Interviewer: The starting design is a 117-residue nanobody: QVQLQESGGGLVQAGGSLRLSCKASGINLRNYFVTWYRQAPGKERELVALIDLLGDTDTVDSVKGRFTISRDNVQNTVYLEMNNLKPEDTAVYYCNAQVFLKSEEYWGQGTQVTVSS

Its target is a PF04296 family protein from Bacillota: MRPKKTPLRMCAGCGEMKPKKELARVVRAPQKEDESGSPLPPEISLDLTGKKPGRGAYLCLDAQCLKQARKSRRLERAFSCKIPEEVYQRLEEEIAQAERAAQEAQQPAGPLDEKGQPIIVIEEPEEPLPRRKGGGHG

Structure prediction before any mutation:
Amino acid sequence: MRPKKTPLRMCAGCGEMKPKKELARVVRAPQKEDESGSPLPPEISLDLTGKKPGRGAYLCLDAQCLKQARKSRRLERAFSCKIPEEVYQRLEEEIAQAERAAQEAQQPAGPLDEKGQPIIVIEEPEEPLPRRKGGGHG
Amino acid sequence: QVQLQESGGGLVQAGGSLRLSCKASGINLRNYFVTWYRQAPGKERELVALIDLLGDTDTVDSVKGRFTISRDNVQNTVYLEMNNLKPEDTAVYYCNAQVFLKSEEYWGQGTQVTVSS
């Protein structure tokens, strides 16, 4: 018996139907309230594990698809809420990070600096300071 | 060459704590889903905790509140902080690294954790 295929989902940006495993999930968490019982702002985030609770929508791992979804307001319709500008900015950053990570994972990498650039070792003789030898113990 | 090296296991009394480390070479763990699995003698390997490339985490219910997964991108290392250890946590713990859209995955050799009563 052949394994079942991954279910298809529509990208909220480009509108294409793709296997769910090829799409990034955006999730609206279950509604939360503050101490006085008033609704807190909607919590919307990128969910790469697929395990975050809440209602999901799907996007290609592509900054242009988020841009199209934002322009068409498809995420707001899917989530039945307004989405603040700072949430869109954070989603843009997260998708860009995930897109970059997927591209970089296709390339073997040596040591990297803090900017993600390869460390180029230039052989320069450097006289090391004498190392202090600690007291021996048994 | 890609390698994952687990460390930090050992023998500990119930109620104690350990911190496991999974240090990578040949890949940058910031770009991978990193998962800790464990396998007790005679049992199937089971997922314990994971951290995604955005830093979001998940843990299984049996260890929730006791185990915490975290990542240090500068050291290229993922940690599993294990507190309030119980004898049923005794297992070989394995580190796994996998890309979000599914591609090759990498496994460490495992580190033994033994919790005595």

How does the nanobody sit?

Designer: It has no reliable placement. Every structure and binding outcome here is computed from a modelled interface, not measured. Residues are numbered sequentially along each chain, not by an antibody scheme, and each design is compared with the baseline, the best so far.

Interviewer: Do G26Q and N31Y, at CDR1 positions without established contacts, enhance binding?

Designer: No, they are predicted to reduce it, so both are dropped. Each adds bulk, but the pose remains too uncertain to explain the loss.

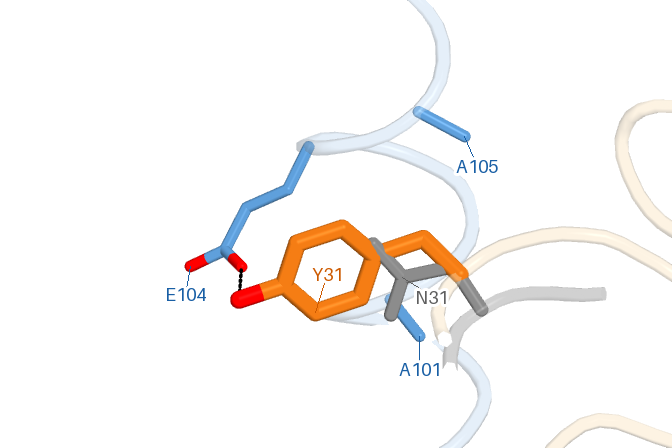
N31Y, with the old side chain gray, the new one orange, and target A101, E104 and A105 blue. In every panel, a dashed line is a polar contact in that particular model; the discussion ignores those that don't recur across predictions.

Interviewer: Is R30N in CDR1 with L54V in CDR2 deleterious?

Designer: Yes, in the prediction, and the baseline stays. The pair removes a positive charge and shortens a hydrophobic side chain, with no dependable contacts to interpret.

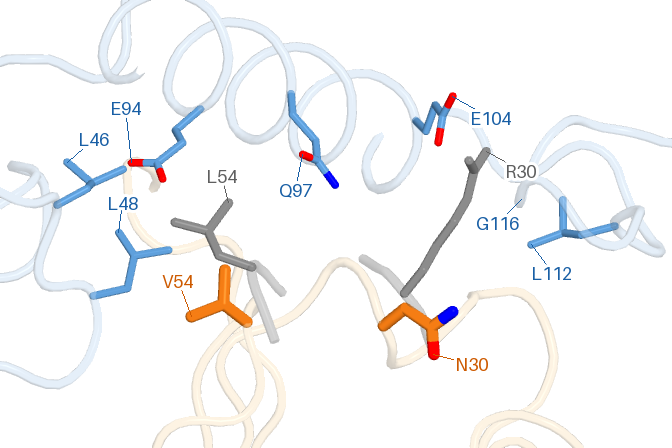
L54V and R30N, with target residues including L48, E94, Q97 and E104.

Interviewer: Sort L54T with L101H, in CDR3: stronger binder, weaker binder, or no change?

Designer: Weaker binder, as modelled, so neither is kept. Two leucines become more polar, and the nanobody still finds no settled position.

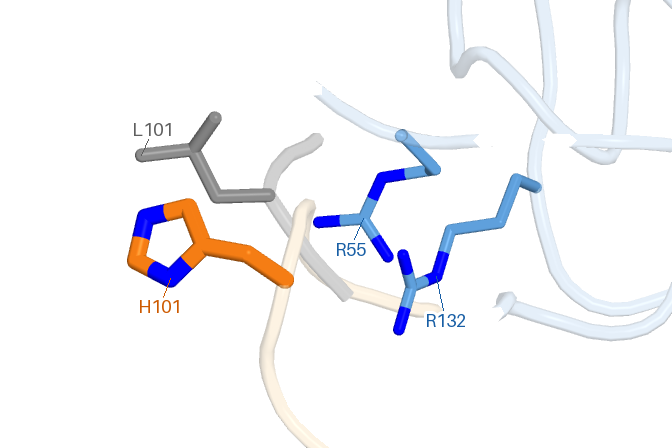
L101H near target R55 and R132, with the old binder overlaid on the new pose.

Interviewer: Summarise the consequence of R30N with F100E, in CDR3.

Designer: Reduced predicted binding, and the baseline stands. An acid replaces an aromatic ring, but with two substitutions and an unresolved pose, the cause is unclear.

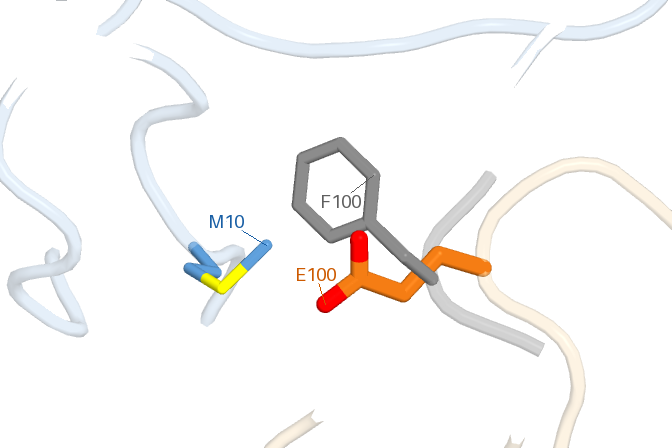
F100E near target M10, with the old binder overlaid on the new pose.

Interviewer: Is binding lower or higher after F100A with L53A, in CDR2?

Designer: Lower, by prediction, so both are discarded. Losing hydrophobic surface may matter, though the placement is again uncertain.

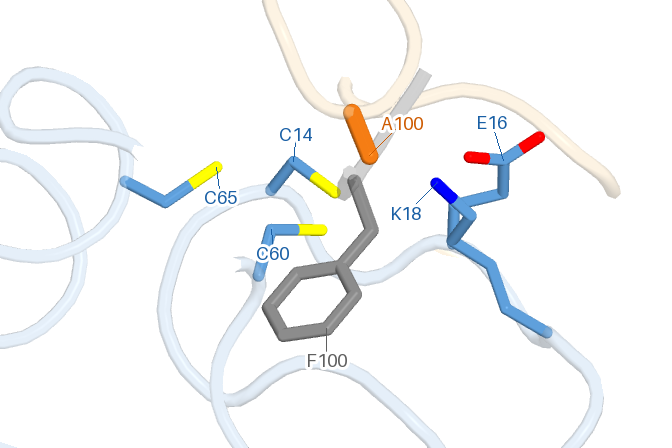
F100A near target C14, E16, K18, C60 and C65, shown in the new pose.

Interviewer: With F100Y alone, is binding tightened or loosened?

Designer: Tightened, by the look of the model, and this becomes the baseline. A credible pose appears, with Y100 against target L48 and L61. Tyrosine keeps a ring suited to those leucines, although that packing doesn't explain why the added hydroxyl helps.

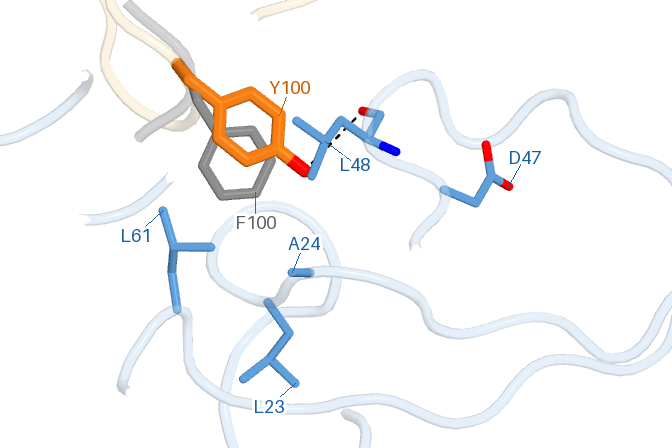
F100Y with target L23, A24, D47, L48 and L61, shown in the new pose.

Interviewer: Binder D56, in CDR2, forms a salt bridge with target K52, while binder E104, in CDR3, has no steady partner. Do D56R and E104Q enhance binding?

Designer: No, predicted binding falls, and the baseline is unchanged. The pose becomes uncertain. Arginine gives up the attraction to K52, perhaps without compensation in this design.

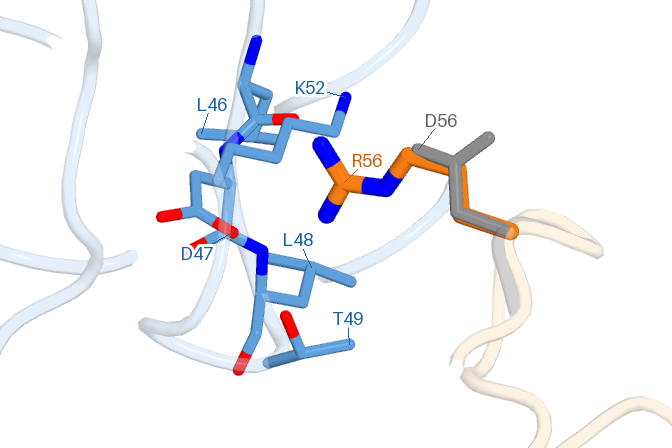
D56R overlaid on the earlier pose, with target L46, D47, L48, T49 and K52.

Interviewer: Binder Y32, in CDR1, rests on target A105. Is Y32F with the same E104Q deleterious?

Designer: No, it is predicted to be advantageous, and both carry forward. The pose shifts: F32 still meets A105, and Q104 grazes target A105 and Q106. A less polar ring may suit alanine's methyl group, but the removed charge could matter as much.

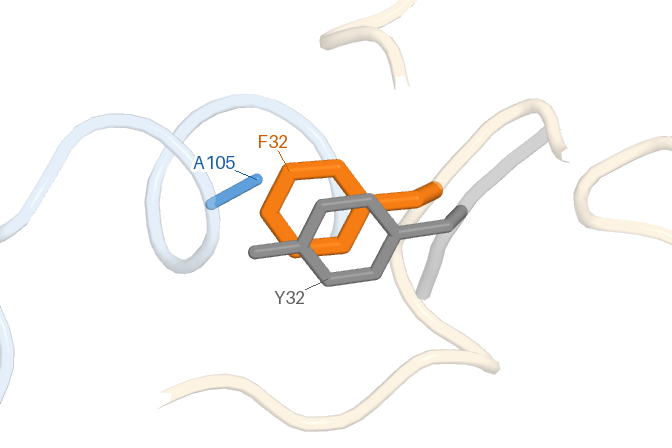
Y32F beside target A105.

Interviewer: Binder Q98, in CDR3, makes no lasting target contact. Does Q98K give a stronger binder, a weaker one, or no change?

Designer: A far weaker one in the prediction, so Q98 stays. The pose is no longer reliable, which direct contacts don't explain. Lysine might disturb the loop's shape.

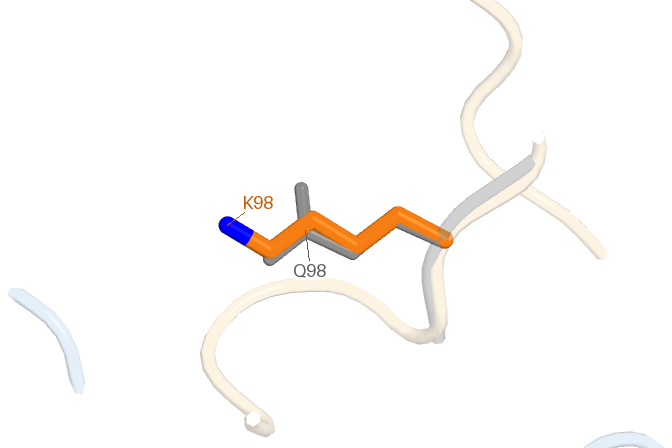
Q98K overlaid on the earlier pose, with no target residue close enough to draw.

Interviewer: Binder N28, in CDR1, also lacks a steady partner. Summarise the consequence of N28R.

Designer: Essentially unaltered predicted binding, so N28 remains. Arginine brushes target L112 and Q117, probably too lightly to matter.

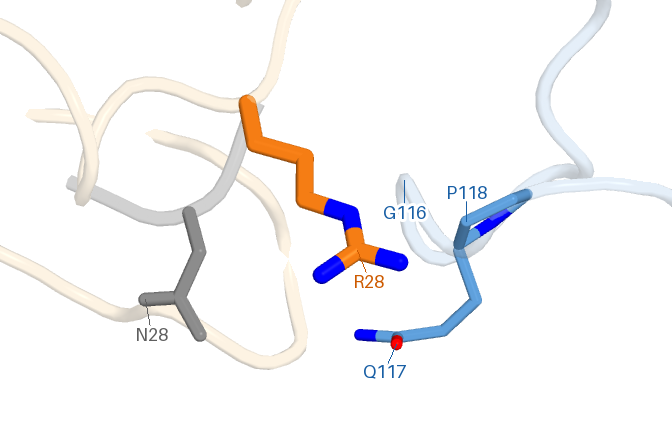
N28R with target G116, Q117 and P118.

Interviewer: Binder L101 lies against target E22, L23 and L61. Is binding lower or higher after L101V?

Designer: Much lower, as computed, so leucine stays. The nanobody loses its clear placement. Valine is also hydrophobic, but it is shorter and branches nearer the backbone, so it may not reach this patch.

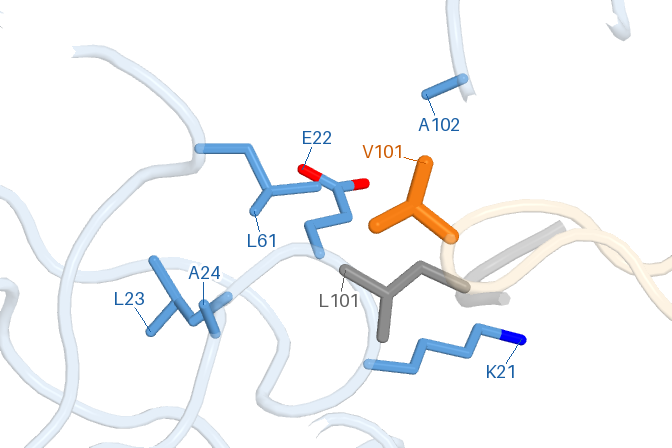
L101V with target residues including E22, L23, A24 and L61.

Interviewer: Binder F32 contacts target A105, and binder L53 nestles against target L48, A98 and A101. With F32M and L53N, is binding tightened or loosened?

Designer: Greatly loosened, by the look of the model, and neither is kept. No trustworthy pose remains. A polar amide probably suits L53's nonpolar surroundings poorly, though losing the ring at 32 may contribute.

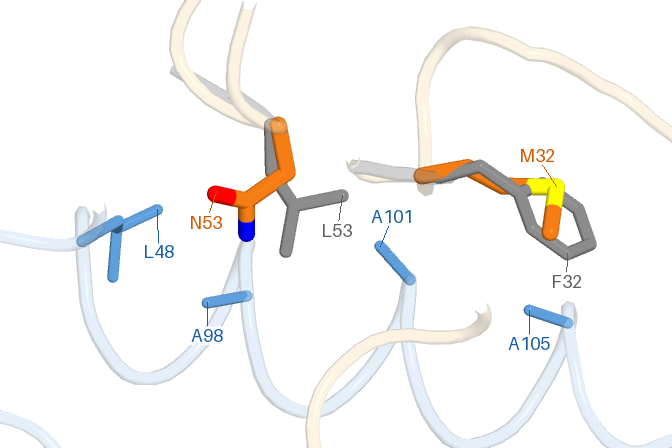
L53N and F32M overlaid on the earlier pose, with target L48, A98, A101 and A105.

Interviewer: In this baseline, Y100 sits against target L48 and L61 and hydrogen-bonds to L48's backbone. Does Y100E enhance binding?

Designer: No, it sharply reduces predicted binding, so tyrosine stays. The placement turns doubtful. The likely cost is losing the ring's packing while putting a charge beside leucines, which cannot replace the water around it.

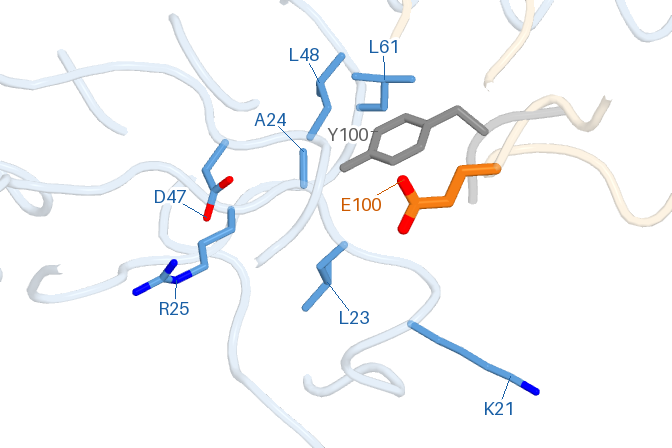
Y100E overlaid on the earlier pose, with target residues including A24, L48 and L61.

Interviewer: Binder F33, in CDR1, leans on target T49. Is F33I deleterious?

Designer: No, it is modelled as advantageous and joins the baseline. I33 only skims target L48, but Y100 gains packing against target A24 and A98. Meanwhile, Y100 loses its hydrogen bond to L48, and binder V99 loses its packing against target Q106. The smaller residue may let the neighbouring surfaces fit better.

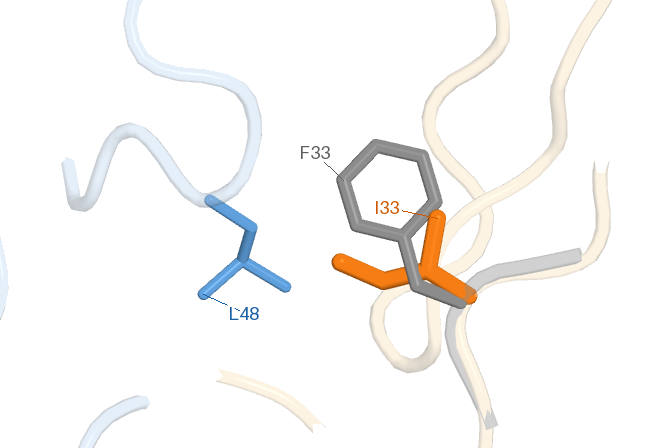
F33I beside target L48, with the old binder overlaid on the new pose.

Interviewer: Binder D56 still pairs with target K52, and V99, in CDR3, touches target A105. Sort D56R with V99A: stronger, weaker, or no change?

Designer: Stronger, as predicted, and both are kept. R56 forms a salt bridge with target E94 and hydrogen-bonds to target L46's backbone, although K52's like charge is close. A99 lightly touches target A105 and Q106. Elsewhere, binder G26 gains a backbone-to-backbone hydrogen bond with target A109, framework V74 meets target K115, and binder Q104 hydrogen-bonds to A105's backbone.

D56R fares worse in the earlier pairing, so its value may depend on a pose that brings E94 within reach. Neither substitution is tested alone, so neither gets sole credit.

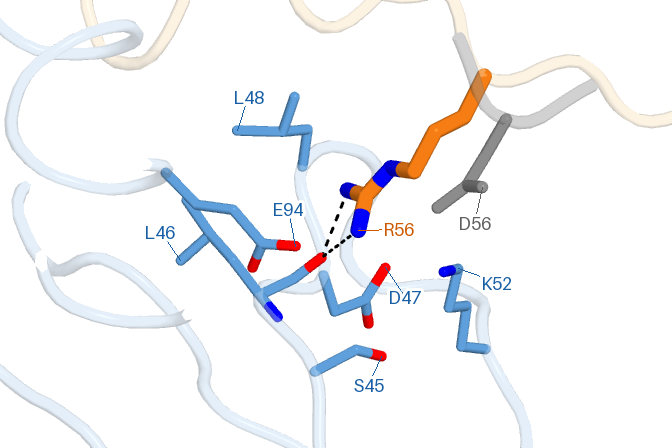
D56R with target residues including L46, K52 and E94.

Interviewer: Which design is best overall?

Designer: This one, carrying Y32F, F33I, D56R, V99A, F100Y and E104Q. It has a confidently modelled interface and far better predicted binding than the start. Its sequence is: QVQLQESGGGLVQAGGSLRLSCKASGINLRNFIVTWYRQAPGKERELVALIDLLGRTDTVDSVKGRFTISRDNVQNTVYLEMNNLKPEDTAVYYCNAQAYLKSQEYWGQGTQVTVSS

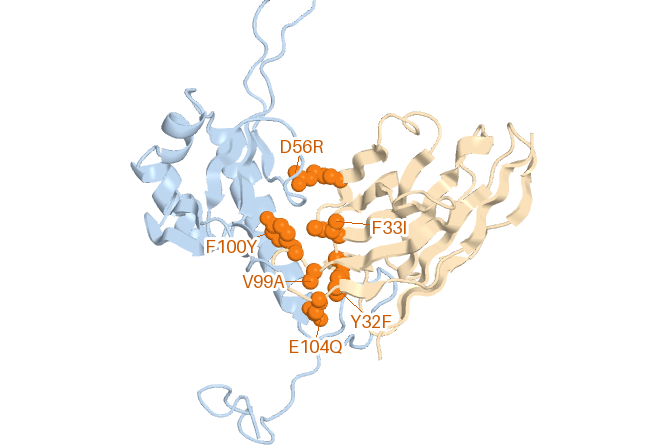
The whole complex, with the target pale blue, the binder pale orange, and side chains that differ from the start as orange spheres.

Interviewer: What does this target want from a binder?

Designer: The predictions favor hydrophobic cover for target loop residues L48 and L61 and the helix bearing A98, A101 and A105. In the binder, that means tyrosine at 100, leucine's reach at 101, leucines at 53 and 54, probably a ring at 32, and isoleucine over phenylalanine at 33. The evidence for 32, 53 and 54 comes only from contacts and paired substitutions.

Around that core, they favor polar side chains with partners: binder N31 with target E104, binder Q104 with target Q106 and, in the design containing I33 and A99, binder R56 with target E94. They disfavor glutamate at binder position 100, valine at 101, lysine at 98 and probably a polar residue at 53.